# Substitutions in a minibinder against a DUF2241 protein

Our target is a DUF2241 domain-containing protein from Actinomycetes.

Here is its sequence: MTSSLSLDHILANMELKPQGIYVFVALDEIPEGVEPFATVREYEGQTIVISEDRAIEAGLPTEKRFTRISLDVPSSLETIGITATIAQILASRSITCNSLAGFHRDHLFVQVDKADEALEILHDLKEQAKGWLPQ

And here is our starting minibinder: SIQREVIMEMKRYFEQMKSKDPAVRERAARELLAFIQDSLRKYTKKGLLSKKMRGIMDLAEFLLIELGPLEKDVVNRFIAELNALL

The predicted pose of the binder on its target:
């Protein structure tokens, strides 16, 4: 069971970086020359995650827009539990948060119109945790 | 003020979280979590909670989700931080 001291340390040292606007697109096939950020194969075809700029260049729809926020935490195994809790906090404020777990870090996808609010919450959480760290 | 009322209610739940009865501690943690979430939803965009207060509430929310009832020393630290805002 994770202790509160361990969680304060993780939160205080997490790094949050907005990485631009991304869209989720459903396709039968990924067009030639398109390099998605992420791909999910489904019965209906491919779901891709791709930057808005790349989607526009490829003539793809840009309706489901999210700000991607990369989340780096110390100690990789704690990331899974922390990301779920962050998503739960954001959901309690009506902020949709999809996440993708990469090998090196997690990626949060937050509604574009709520991204500044989400970043404020997470920054405030990080700063409060920093104040709680032992000397 | 709304912030003062929120502080007093959070302190009440935190005091209950120090109970010797585990069932009282679990109920206090669950009710405090719901109270924090409701209060942040209702009051943040109205500018009724200071930045420091929102930070305290965000951390409490995070820890209550992850841990449930908090240890006495953690509870006392939250109470002290809330008192400093009164």
């Amino acid at each position: 069971m994770t202790s509160s001291l361990s969680l304060d340390h993780i939160l205080a040292n997490m790094e949050l970086k907005p990485q631009g606007i991304y869209v989720f697109v459903a396709l039968d096939e990924i067009p030639e020359g398109v390099e998605p950020f992420a791909t999910v194969r489904e019965y209906e075809g491919q779901t891709i995650v791709i930057s808005e700029d790349r989607a526009i260049e490829a003539g793809l729809p840009t309706e489901k827009r999210f700000t991607r926020i990369s989340l780096d935490v110390p100690s990789s195994l704690e990331t899974i539990g922390i990301t779920a809790t962050i998503a739960q906090i954001l959901a309690s404020r009506s902020i949709t948060c999809n996440s993708l777990a990469g090998f090196h870090r997690d990626h949060l996808f937050v509604q574009v119109d709520k991204a500044d609010e989400a970043l404020e919450i997470l920054h405030d959480l990080k700063e409060q945790a920093k104040g709680w760290l032992p000397q | 003020s709304i912030q003062r009322e929120v502080i007093m209610e959070m302190k009440r739940y935190f005091e209950q979280m120090k109970s010797k009865d585990p069932a009282v501690r679990e109920r206090a943690a669950r009710e405090l979590l719901a109270f924090i979430q409701d209060s942040l939803r209702k009051y943040t965009k109205k500018g009724l909670l200071s930045k420091k207060m929102r930070g305290i509430m965000d951390l409490a929310e995070f820890l209550l989700i992850e841990l449930g009832p908090l240890e006495k020393d953690v509870v006392n630290r939250f109470i002290a931080e809330l008192n400093a805002l009164l």

Every structure and every effect on binding that we discuss is computed, not measured.

## The polar rim

We begin with K to L at binder position 51, in helix 3, where the lysine forms a salt bridge with target D124. This mutant is predicted to bind less avidly than the starting design, which remains our incumbent, the best so far. Leucine only grazes D124, so the lost charge pair probably explains the drop.

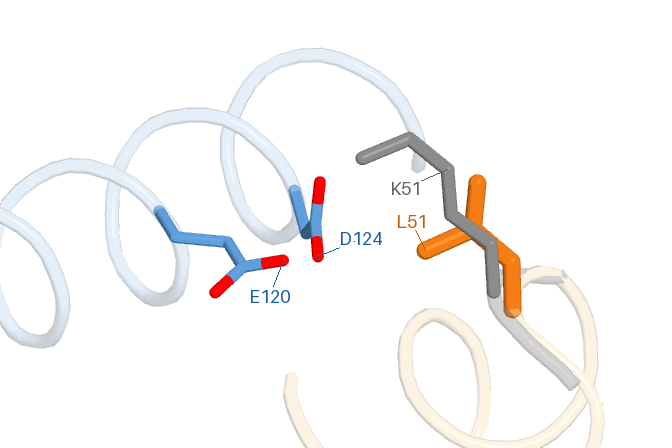
K to L at position 51, with the old side chain gray, the new one orange, and target E120 and D124 blue. Each close-up shows one of several predicted models, with close polar atoms joined by dashes; the text counts only contacts that most of the models share.

Next comes E to K at position 81, in helix 4. The glutamate hydrogen-bonds to target Q128 and W132 and rests against the tryptophan. The substitution weakens predicted affinity. Lysine still touches W132 but makes neither bond, and binder K52 and R77 lose hydrogen bonds too, suggesting that E81 supports a polar network.

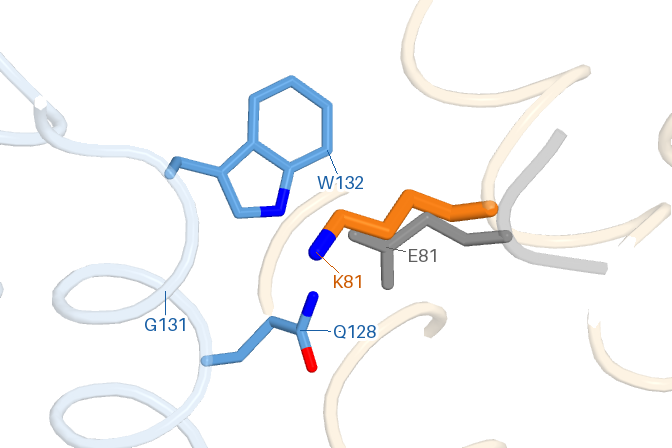
E to K at position 81, with target Q128, G131 and W132.

## The hydrophobic pocket

Now take F to A at position 62, in helix 3, where the ring nestles among target L7, L11, I82, T85, I89 and L125. Modelled binding falls far short of the incumbent's. Alanine reaches only L125, presumably leaving the pocket largely empty.

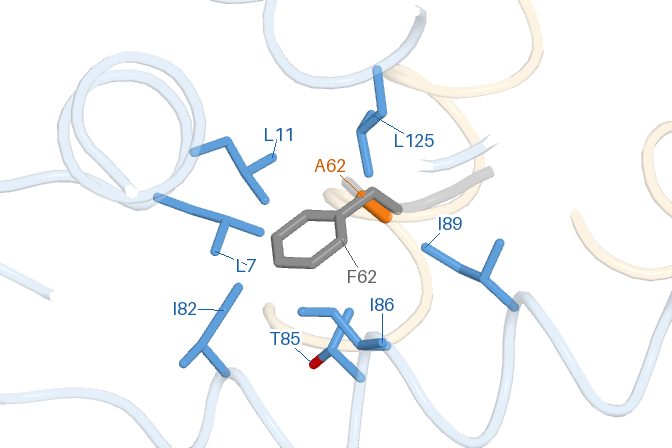
F to A at position 62, amid target L7, L11, I82, T85, I86, I89 and L125.

What about a larger ring in that pocket, F to W at position 62? The prediction classes it as strongly affinity-reducing. Tryptophan gains target I86 but loses L7, and binder R41 loses its hydrogen bond to the backbone of target S92. The extra bulk may shift how the binder sits.

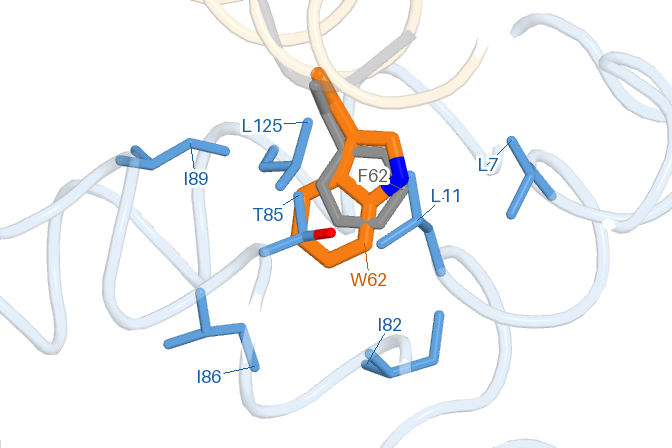
F to W at position 62, amid target L7, L11, I82, T85, I86, I89 and L125.

## Along helices 3 and 4

Our next mutant combines K to E at position 52, R to A at position 54 and D to E at position 58. K52 hydrogen-bonds to target Q128, and R54 pairs with target E120. D58 bridges to target R93, touches L125 and lies near the like-charged D124. This mutant is expected to bind more avidly, and becomes the incumbent.

E52 only brushes Q128, A54 has no steady partner, and E58 stays paired with R93 and close to D124 while losing L125. These contacts don't explain the gain, and this mutant alone can't apportion the credit.

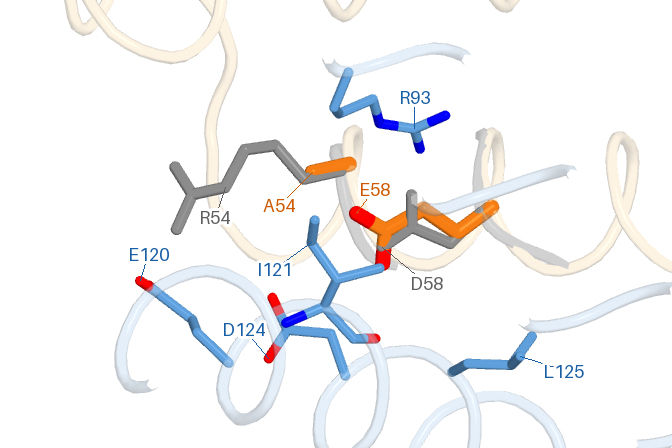
D to E at position 58 and R to A at position 54, with target R93, E120, I121, D124 and L125.

We return to the glutamate bonded to target Q128 and W132, with E to V at position 81. Predicted affinity drops sharply. The binder can no longer be placed reliably, so we have no new contacts to read. Valine, like lysine, cannot accept side-chain hydrogen bonds, which may be what this position needs.

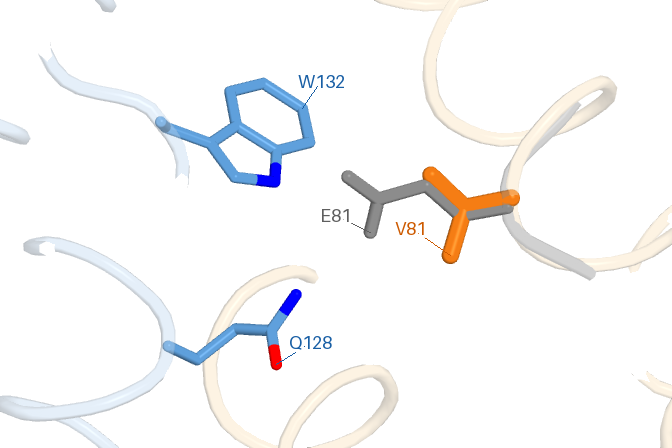
E to V at position 81, laid onto the earlier design's pose, with target Q128 and W132.

Consider I to A at position 65, where isoleucine lies against target T85, Q88 and I89. In computed binding, this mutant underperforms the incumbent. Alanine scarcely reaches T85 and Q88, probably giving up useful packing beside the pocket.

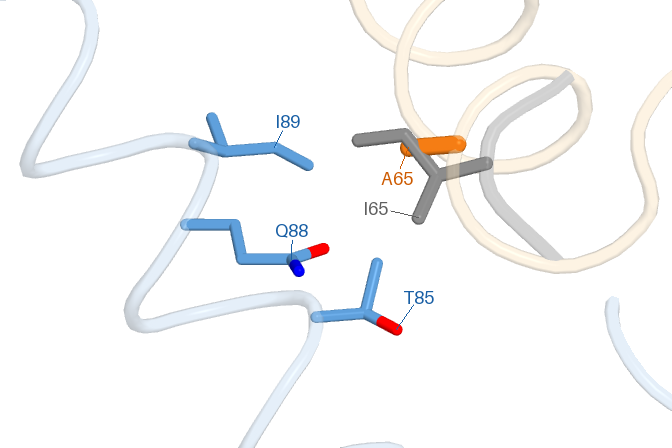
I to A at position 65, with target T85, Q88 and I89.

Now A to R at position 54 returns the original residue where alanine has no lasting contact. The prediction is affinity-enhancing, and we carry this mutant forward. The salt bridge to target E120 reappears and plausibly supplies the gain, so the earlier triple mutant seems to have advanced despite its alanine.

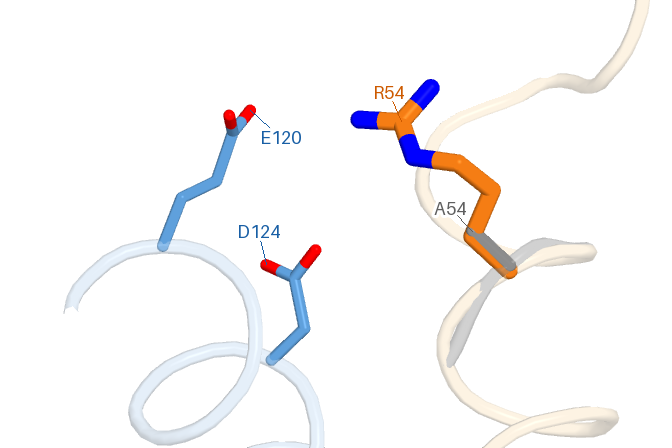
A to R at position 54, with target E120 and D124.

## The edges and beyond

With E to M at position 66, we replace a glutamate that touches target L7 and T85 and hydrogen-bonds to the latter. The mutant is predicted to bind about as well as the incumbent, which stays. Methionine keeps the packing without the hydrogen bond, suggesting that the bond is dispensable.

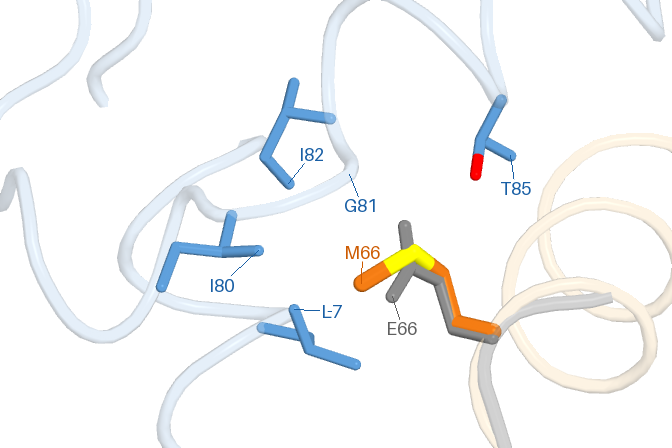
E to M at position 66, with target L7, I80, G81, I82 and T85.

K to D at position 20 reverses a charge in a binder loop, at a residue with no regular target partner. It leaves computed affinity essentially as is, and isn't kept. Aspartate finds no partner either, presumably being too far away.

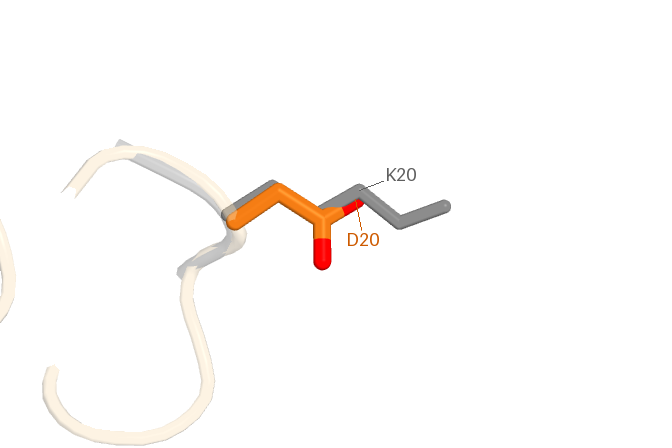
K to D at position 20, with no target residue near enough to draw.

Then comes E to K at position 52, where glutamate skims target Q128. Modelled binding parallels the incumbent's, so E52 stays. Lysine recovers its hydrogen bond to Q128 without evident benefit. Notice that this mutant differs from the start only at position 58, which points to E58 as the source of the triple mutant's gain.

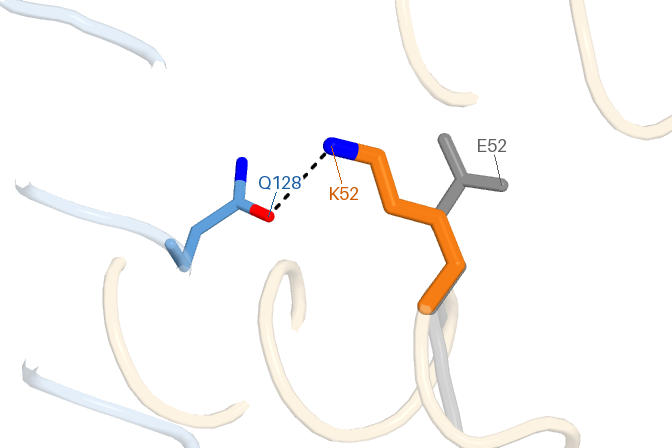
E to K at position 52, beside target Q128.

## Across the helical face

Let's take three substitutions together: Q to L at position 37, L to Y at position 59 and E to Q at position 61. Q37, in helix 2, touches target S92. L59 lies against target L125, Q128, A129 and W132, while E61 touches target I89 and pairs with R93. The combination is predicted to be strongly affinity-reducing.

L37 leaves S92. Y59 gains a hydrogen bond to target D8 but loses L125 and A129, and Q61 keeps I89 without the salt bridge. Binder R41 and I65 lose contacts as well. Removing a charge opposite R93 may contribute, but we can't separate the causes.

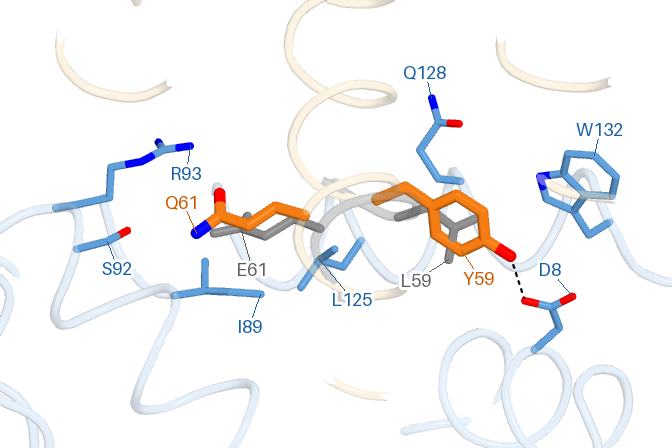
L to Y at position 59 and E to Q at position 61, with target D8, I89, S92, R93, L125, Q128 and W132.

Next is L to K at position 63, where leucine rests on target S4 and L7. This mutant is expected to bind more avidly, and takes over as incumbent. Lysine hydrogen-bonds to S4, forms a salt bridge with target D8 and lies against W132. Its long stem and charged tip appear to suit this mixed surface, even though binder E58 loses its bridge to R93 while regaining L125.

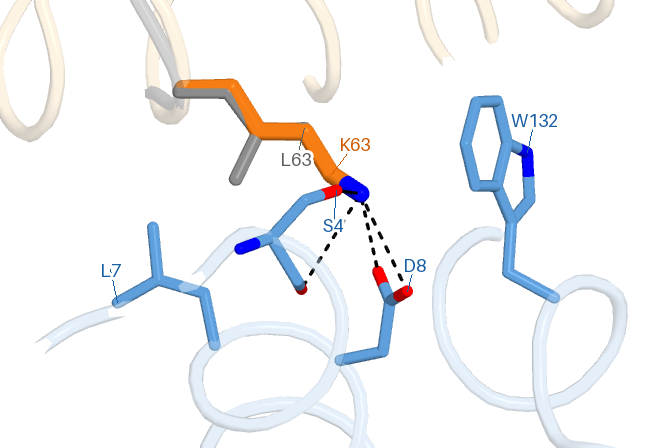
L to K at position 63, with target S4, L7, D8 and W132.

In helix 2, R to M at position 41 replaces an arginine that touches target S92 and hydrogen-bonds to its backbone. Predicted affinity is little changed, and R41 stays. Methionine hardly meets S92, so this contact probably contributes little.

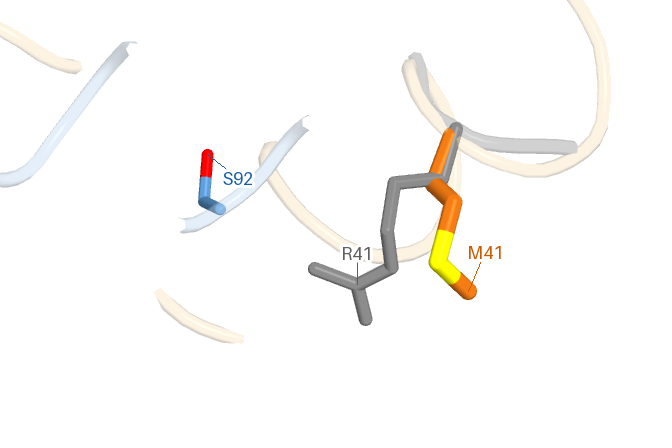
R to M at position 41, beside target S92.

Now we combine E to S at position 52, L to N at position 59 and E to F at position 66. E52 grazes target Q128, L59 touches Q128, A129 and W132, and E66 contacts L7 and bonds to T85. Computed binding roughly matches the incumbent's, so none is kept. S52 loses contact and N59 retains only Q128, while F66 spreads over target T2, L7, G81 and I82. Gains and losses may cancel.

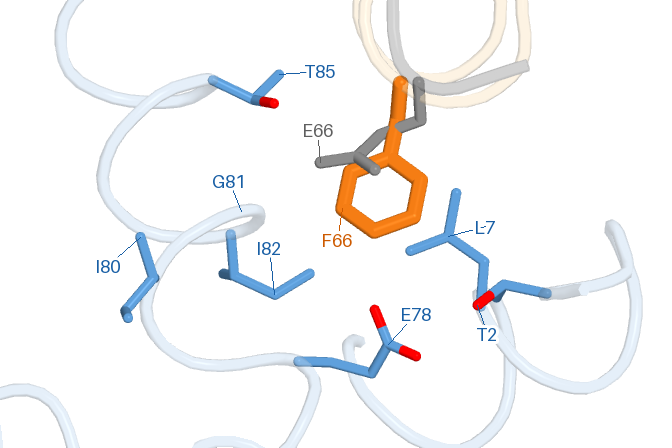
E to F at position 66, with target residues including T2, L7, G81, I82 and T85.

Another mutant joins E to F at position 58, L to I at position 67 and F to N at position 78. E58 touches target L125 near D124, L67 covers target T2, S3, S4 and L7, and F78 leans on target W132. The prediction classes it as strongly affinity-reducing. No trustworthy arrangement of the complex emerges, so contacts can't tell us which substitution is responsible.

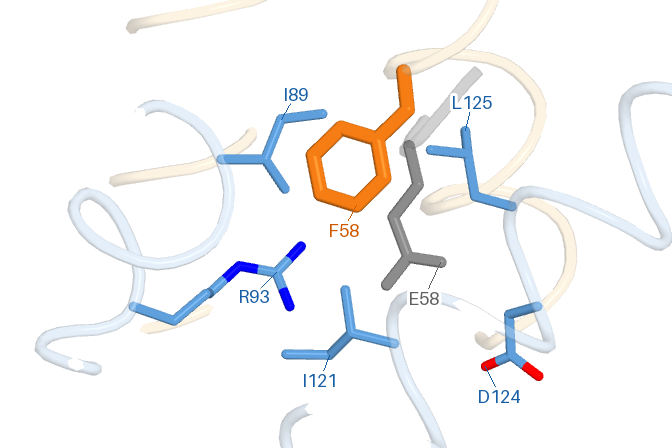
E to F at position 58, with target I89, R93, I121, D124 and L125.

What about F to V at position 78 alone, shrinking that neighbour of target W132? The mutant is predicted to bind about as well as the incumbent, which stays. Valine still touches W132, although binder K63 no longer does. A smaller hydrophobic side chain apparently suffices.

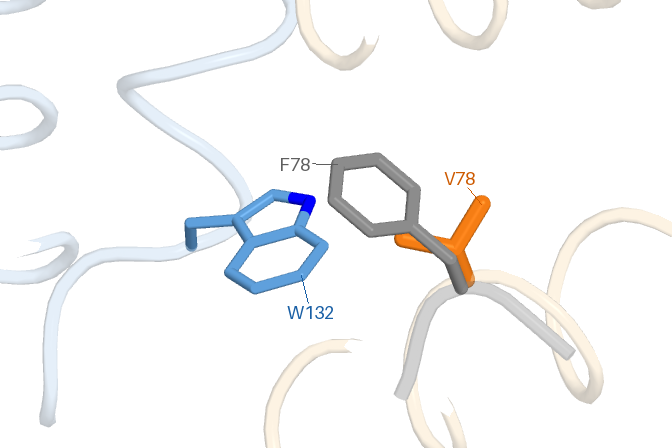
F to V at position 78, beside target W132.

## The whole interface

Our best design carries K to E at position 52, D to E at position 58 and L to K at position 63. It is predicted to bind far better than the start, with a confidently modelled interface.

Here is its sequence: SIQREVIMEMKRYFEQMKSKDPAVRERAARELLAFIQDSLRKYTKKGLLSKEMRGIMELAEFKLIELGPLEKDVVNRFIAELNALL

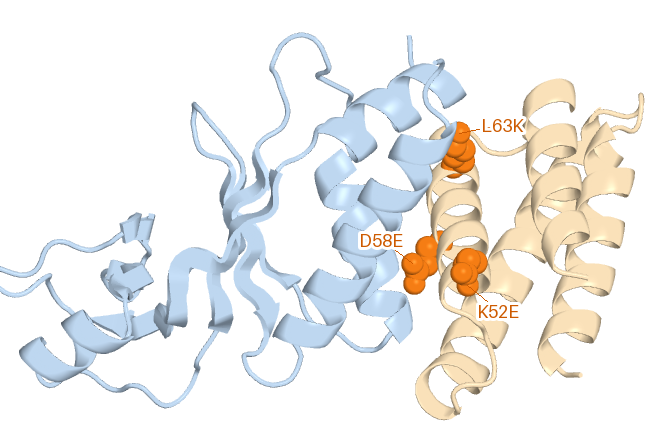
The final complex, with the target pale blue, the binder pale orange and side chains that differ from the start as orange spheres.

So what does this target want? The predictions favor a hydrophobic centre, with phenylalanine at binder position 62 and isoleucine beside it at 65. Around that, they favor positive side chains at 51, 54 and 63, facing target D124, E120 and D8. They prefer glutamate at 81, bonding to target Q128 and W132, and apparently glutamate over aspartate at 58.

Positions 20, 41, 52, 66 and 78 tolerate the single substitutions we saw. The predictions argue against shrinking or enlarging F62, trimming I65, replacing E81, or removing the charges at 51 and 54. They also disfavor the combined substitutions at 37, 59 and 61, and at 58, 67 and 78, though those warnings apply to each group as a whole.